The target is a leucine-rich repeat protein from Ruminococcus, possibly a single domain of it.

Target sequence: MGHRAFENCSALETITIPNSVTSILESAFDGCKNLTIMGYKNSVAENYAKENEINFIELIKKIITGDADENEIVDINDVTYLQRHIAGNKNTDELPLIDESNKDVFESVDLNKDGKLDVQDVTLLQQLIAGNKE

Starting minibinder: SNIFDEIEEAEKEVLALADKIGWSEKLKEVVKANYDQLREEAKDEPELVLIMINQSKKAHESLANQ

Folding the sequences together gives this model.
């Protein structure tokens, strides 16, 4: 967040600060006396809220069966995300797209429960999505 | 042949299989949407998409043998 982006906005009651925000300048919300910040645990948003005595509501990322890209929507993007992961694609940090060491995340996309993510899970995910649309 | 021809051929093969084994129209729509997204991604990453469509063919061929 930029310096003084919302300074003196006394009518602002809530704002959601996503994890993509990496810094918040001290005065970004000066004058927002009724503000509640919504964000994730251990985020820049949580630290800013605590340091500035602003109410903070923690967002909990839901684990949803078939939600391969973790956006809480199960759709065709999850099929392609899973396909990319199985094909060996990495994110910009050179990490796997899906964290298979996180048991809850892994189980949400290991749809046939065989202990691995492979092409059978892609087909099962397509079937899941098709069933949701019927 | 280029990647877009490979994608088109793979899509035709899987949809013909889907008709043969009686997949629902909704499942065929999901397959078509997947291939549309693969066409968009192939513009920048054709080698990765080739790997992805070959993996999808193997998954669907396994279903054909059931």
């Amino acid at each position: 967040m930029g310096h003084r982006a919302f300074e003196n906005c006394s009518a602002l009651e809530t704002i959601t600060i996503p994890n993509s925000v990496t810094s918040i300048l001290e005065s970004a919300f000066d004058g927002c006396k009724n503000l509640t910040i919504m964000g994730y645990k251990n985020s820049v948003a949580e630290n800013y809220a605590k340091e500035n005595e602003i109410n903070f509501i923690e967002l909990i990322k839901k684990i949803i069966t078939g939600d391969a890209d973790e956006n809480e929507i199960v759709d065709i993007n999850d099929v392609t995300y899973l396909q990319r992961h199985i094909a060996g694609n990495k994110n910009t940090d050179e990490l796997p797209l899906i964290d298979e060491s996180n048991k809850d995340v892994f189980e949400s996309v290991d749809l046939n429960k065989d202990g691995k993510l492979d092409v059978q899970d892609v087909t099962l995910l397509q079937q899941l999505i098709a069933g949701n649309k019927e | 042949s280029n990647i877009f021809d490979e994608i088109e051929e793979a899509e035709k093969e899987v949809l013909a299989l889907a008709d043969k084994i009686g997949w629902s129209e909704k499942l065929k729509e999901v397959v078509k949407a997947n291939y549309d997204q693969l066409r968009e991604e192939a513009k920048d990453e054709p080698e990765l998409v080739l790997i992805m469509i070959n993996q999808s063919k193997k998954a669907h061929e396994s279903l054909a043998n059931q």

The structures here are computed rather than measured, so take every effect on binding as a prediction.

We begin with three swaps in the binder: S24→A, L27→Q and Q55→E. S24, in a loop, grazes the target's E134. L27, on helix 2, lies against target Q126, Q127 and A130, and Q55, on helix 3, against target I86 and A87. The variant ranks far worse, so the starting design remains the current lead. No reliable bound arrangement emerges. Losing a hydrophobic side chain or bringing a charge near nonpolar ones could be costly, but we cannot separate the swaps.

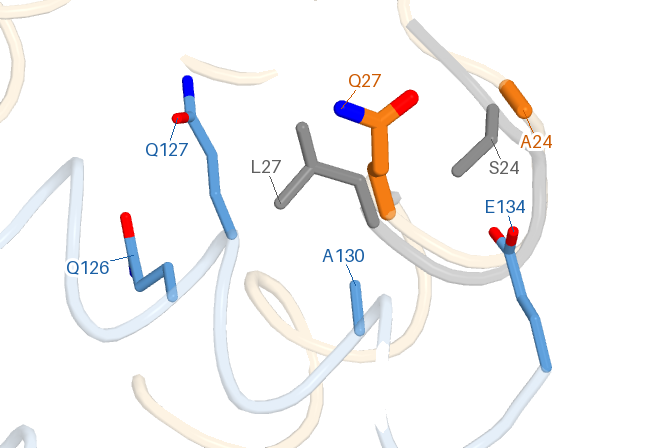
L27→Q and S24→A overlaid on the earlier pose, with old side chains gray, new ones orange, and target Q126, Q127, A130 and E134 blue. Each close-up shows one of several predicted models, with close polar atoms joined by dashes; only those that persist from model to model count as bonds in the text.

The next step is V31→Q, on helix 2, where the valine only brushes target Q126. Predicted binding is much weaker, and the binder's placement becomes uncertain. So slight a contact hardly explains this. Perhaps valine supports the binder's own fold in a way that polar glutamine cannot.

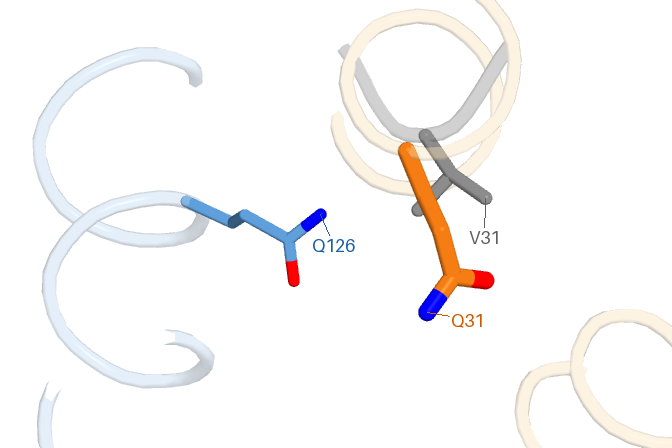
V31→Q beside target Q126.

Now take H60→Q, on helix 3, where the histidine has no lasting contact with the target. The ranking is essentially unchanged, and we keep the current lead. Glutamine finds no steady partner either, which probably explains the indifference.

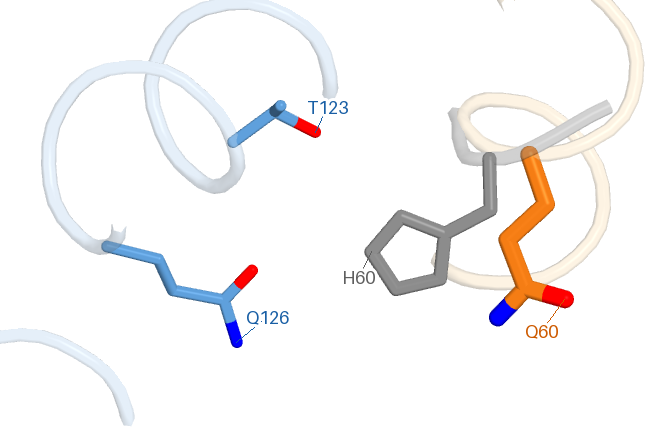
H60→Q with target T123 and Q126.

This step combines L27→M, Q55→M and A59→Y. L27 touches target Q126, Q127 and A130, Q55 touches target I86 and A87, and A59, on helix 3, meets target V119. The design ranks better and becomes the current lead, carrying all three swaps forward.

M27 keeps leucine's partners, M55 moves to target V119, and Y59 spreads across target V119, Q120 and T123. Elsewhere, binder L38 gains target Q83, while binder E45 loses its salt bridge to target R84. Fuller nonpolar coverage around V119 is a plausible reason for the gain, though the credit belongs to the group.

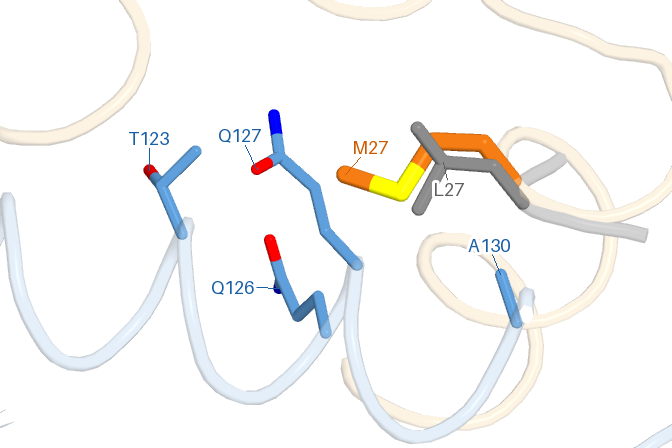
L27→M among target T123, Q126, Q127 and A130.

In the middle of helix 2, consider N34→F. The asparagine rests against target V79 and hydrogen-bonds to target Q83 and Q126. This one ranks far worse, with no trustworthy model of the complex. A phenyl ring cannot replace those hydrogen bonds, and it may also be too bulky for the space between the glutamines.

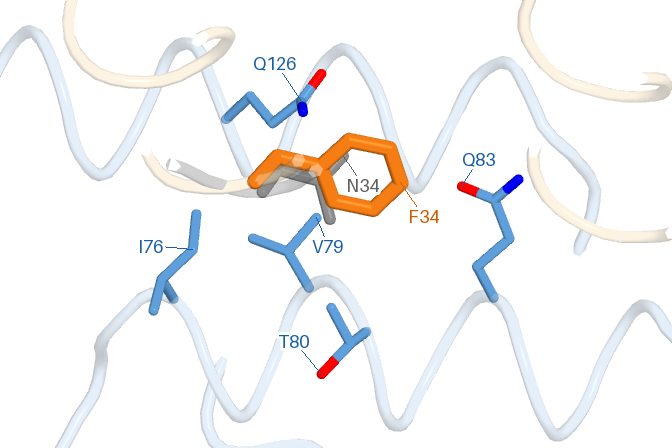
N34→F with target I76, V79, T80, Q83 and Q126.

Next come K26→R, M52→F and H60→Q together. K26, on helix 2, lies along target A130 and K133. M52, on helix 3, contacts target Q83, I86 and A87, and H60 now reaches target T123. Predicted binding is far weaker.

R26 hydrogen-bonds to the target backbone at A130 and N132, F52 meets target Q83, V119 and V122, and Q60 has no steady partner. Meanwhile, binder Q37 and E41 lose contacts with target T80. The larger side chains may shift the interface, though no single swap can be blamed.

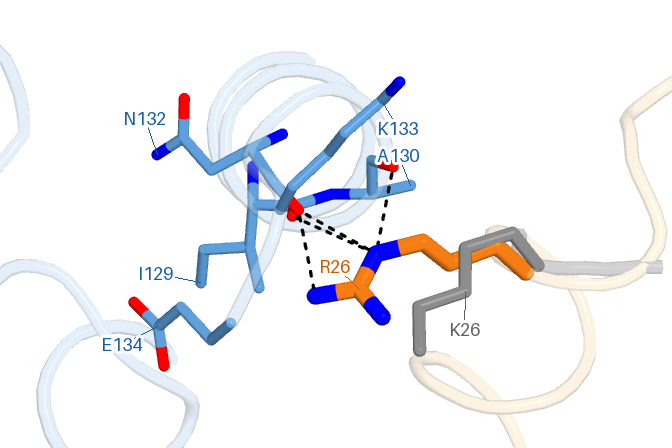
K26→R near target I129, A130, N132, K133 and E134.

What about L38→D? This helix 2 leucine sits against target T80 and Q83. The swap ranks much worse than the current lead. Aspartate scarcely reaches either residue, and binder E41 loses its hydrogen bond to T80. A short, charged side chain probably pays for shedding water here while giving little packing in return.

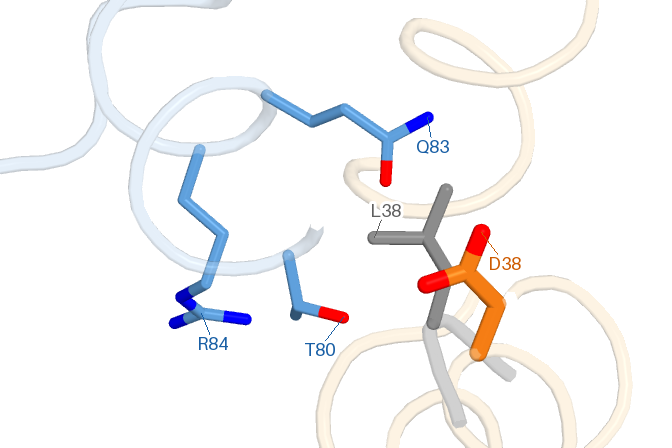
L38→D facing target T80, Q83 and R84.

Another step joins K26→A, E41→L and Y59→S. K26 touches target A130 and K133. E41, on helix 2, hydrogen-bonds to target T80 and forms a salt bridge with target R84, while Y59 covers target V119, Q120 and T123. Predicted binding stays about level, and the current lead is retained.

A26 contacts target A130 and E134, L41 leans on R84, and S59 keeps only V119. Binder W23 picks up target T123, and binder S24 hydrogen-bonds to E134. Such gains may offset the losses, so we cannot assume that each swap is harmless alone.

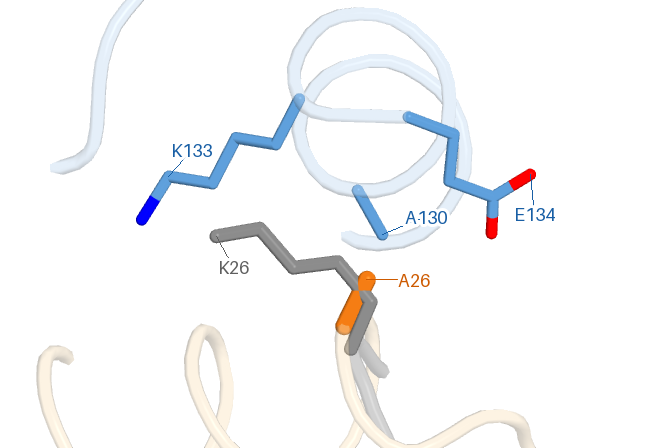
K26→A with target A130, K133 and E134.

We turn to Q37→H on helix 2. The glutamine lies against target I76 and T80 and hydrogen-bonds to target N77 and T80. Predicted binding is stronger, so H37 joins the current lead. Histidine nestles against all three residues, binder E45 regains its salt bridge to target R84, and binder E41 loses contacts with T80. A flat, polar ring plausibly suits this mixed polar and nonpolar patch.

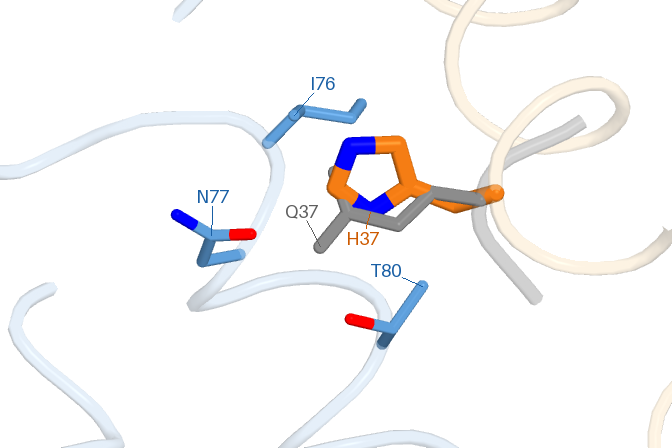
Q37→H beside target I76, N77 and T80.

Over on helix 3, L48→F replaces a leucine touching target R84 and N89. The design ranks better and takes over as the current lead. F48 lies across target Q83, R84 and A87, while binder I51 gives up A87. The broad ring likely covers the alanine and the carbon stems of its neighbors more fully than leucine can.

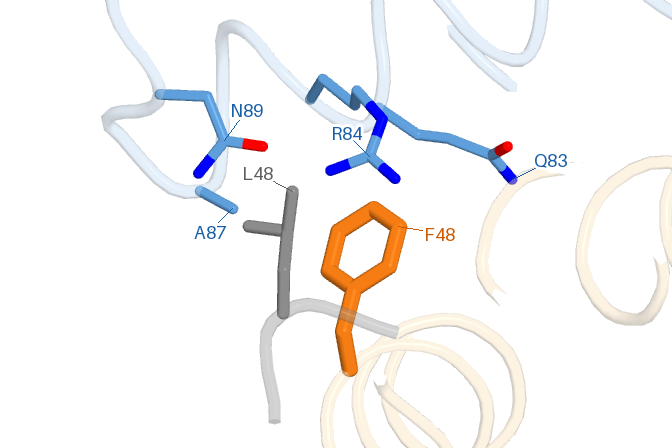
L48→F with target Q83, R84, A87 and N89.

The following step makes V30→L, E41→A and S56→H. V30, on helix 2, fits among target Q126, I129, A130 and K133. E41 touches target T80 and pairs with target R84, and S56, on helix 3, skims target V119. Together they rank far worse.

H56 gains a hydrogen bond to target Q83 and contacts target V119 and V122. However, L30 loses K133, A41 cannot form the salt bridge, and binder N34 loses its hydrogen bond to Q126. Any of these losses might outweigh the gains.

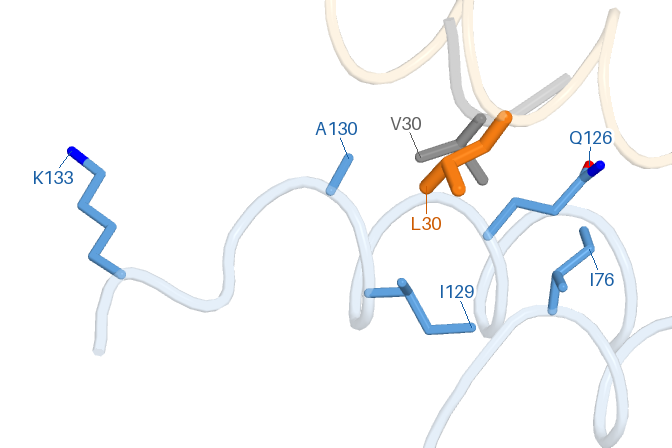
V30→L among target I76, Q126, I129, A130 and K133.

Back at the valine that only brushes target Q126, we try V31→L. Predicted binding is weaker. Leucine makes just as little contact, while binder K26 loses target K133 and binder H60 loses target T123. The penalty is milder than for glutamine in the starting design, suggesting that both hydrophobicity and small size matter here, perhaps through the binder's internal packing.

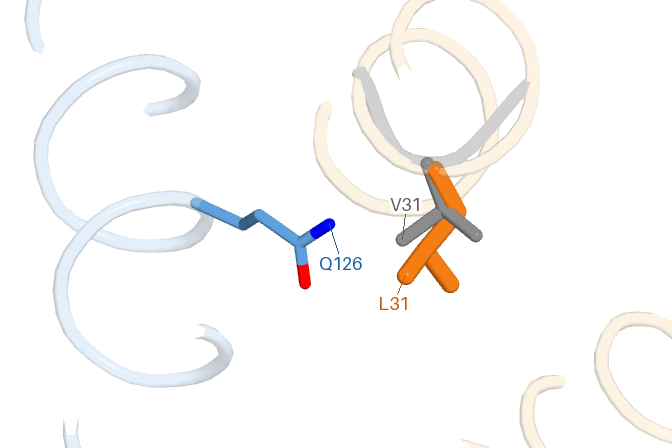
V31→L beside target Q126.

Now Y59→Q replaces the ring that spans target V119, Q120 and T123. The result ranks much worse. Glutamine keeps V119 and hydrogen-bonds to T123, but it lets go of Q120, and binder H37 loses its hydrogen bond to target N77. The new polar contact apparently cannot make up for the broad aromatic surface.

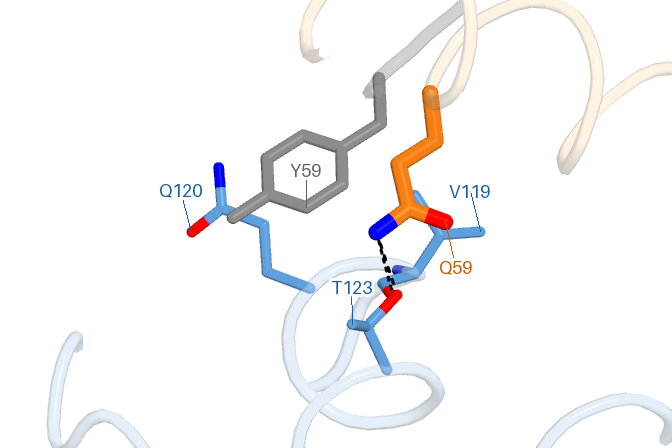
Y59→Q with target V119, Q120 and T123.

Here is V30→L by itself, at the valine surrounded by target Q126, I129, A130 and K133. Predicted binding comes out far weaker, so this swap needs no companions to do harm. Leucine again loses K133, while binder A33 and N34 slip off target I76 and V79, respectively. The extra bulk may prop helix 2 away from a closely fitting surface.

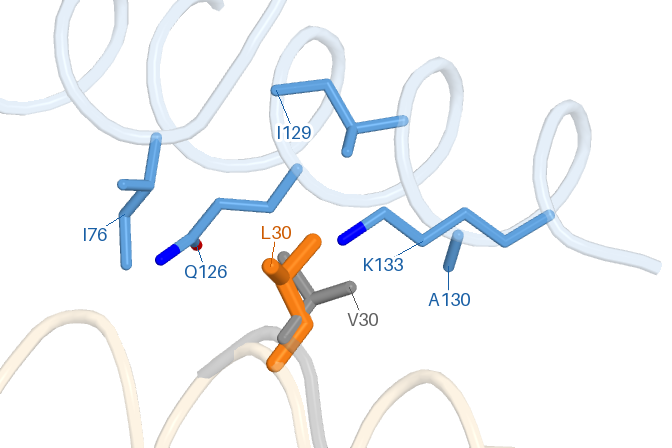
V30→L with target I76, Q126, I129, A130 and K133.

With F48→K, we exchange the ring lying over target Q83, R84 and A87. The variant ranks far worse and cannot be placed on the target with confidence. Lysine gives up the flat nonpolar face, and its positive charge would probably be unwelcome beside R84.

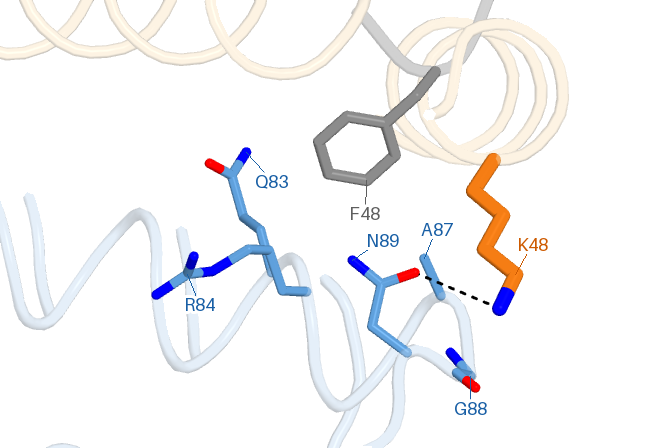
F48→K near target Q83, R84, A87, G88 and N89.

Then comes Y59→S alone, again changing the tyrosine on target V119, Q120 and T123. Predicted binding is much weaker, and no dependable binding mode appears. Serine is presumably too small to cover this patch. The same swap is tolerated alongside K26→A and E41→L in an earlier design, so its cost seems to depend on the rest of the binder.

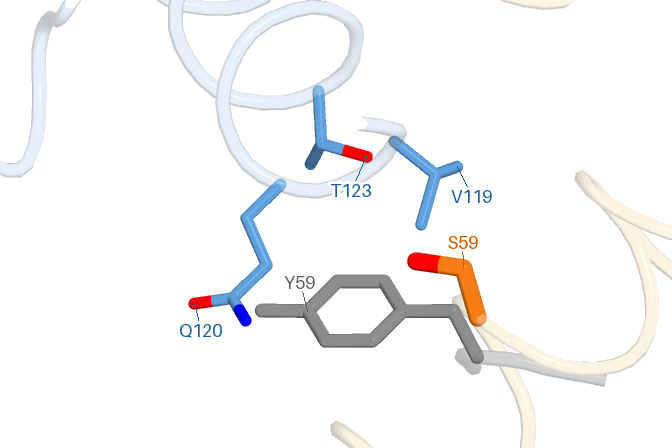
Y59→S overlaid on the earlier pose, with target V119, Q120 and T123.

This step groups M27→E, F48→Q and Y59→S. On the target, M27 contacts Q126, Q127 and A130, F48 contacts Q83, R84 and A87, and Y59 contacts V119, Q120 and T123. The combination ranks far worse, leaving the bound position unresolved. Polar replacements probably strip packing from all three patches, but Y59→S is so damaging alone that we learn little about the other two.

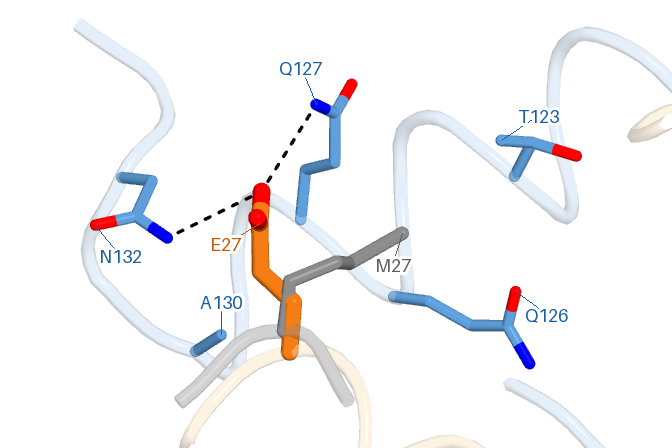
M27→E among target T123, Q126, Q127, A130 and N132.

The best design overall carries L27→M, Q37→H, L48→F, Q55→M and A59→Y. It ranks far better than the start, and its interface is predicted with confidence.

Its sequence is: SNIFDEIEEAEKEVLALADKIGWSEKMKEVVKANYDHLREEAKDEPEFVLIMINMSKKYHESLANQ

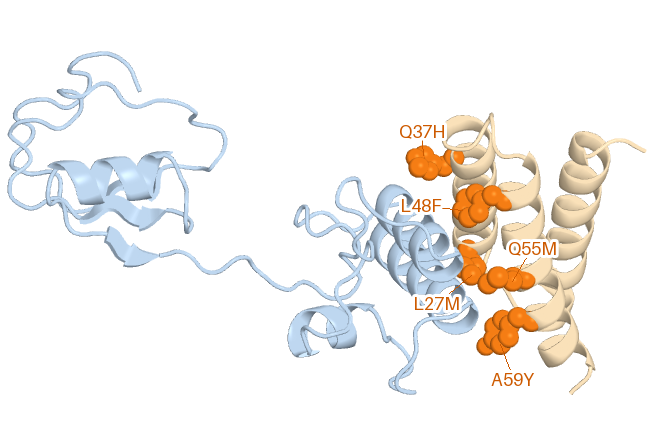
The whole final complex, with the target pale blue, the binder pale orange, and side chains that differ from the start as orange spheres.

So what does this target want? On the binder's helix 3, the predictions favor broad aromatic side chains: F48 over target Q83, R84 and A87, and Y59 over target V119, Q120 and T123. Binder M55 adds nonpolar contact at V119, as M27 on helix 2 does around target A130, though neither methionine is tested alone.

Along helix 2, the predictions favor a close fit. That means compact valines at 30 and 31, the small amide of N34 between target Q83 and Q126, the polar ring of H37 at target I76, N77 and T80, and hydrophobic L38 against Q83. Binder E41 and E45 pair with target R84, although no step shows that those salt bridges are essential.

The swaps to avoid, by these predictions, add bulk at binder positions 30, 31 or 34, put an acid at 38 or a positive charge at 48, or trade the ring at 59 for a smaller polar side chain with nothing to compensate.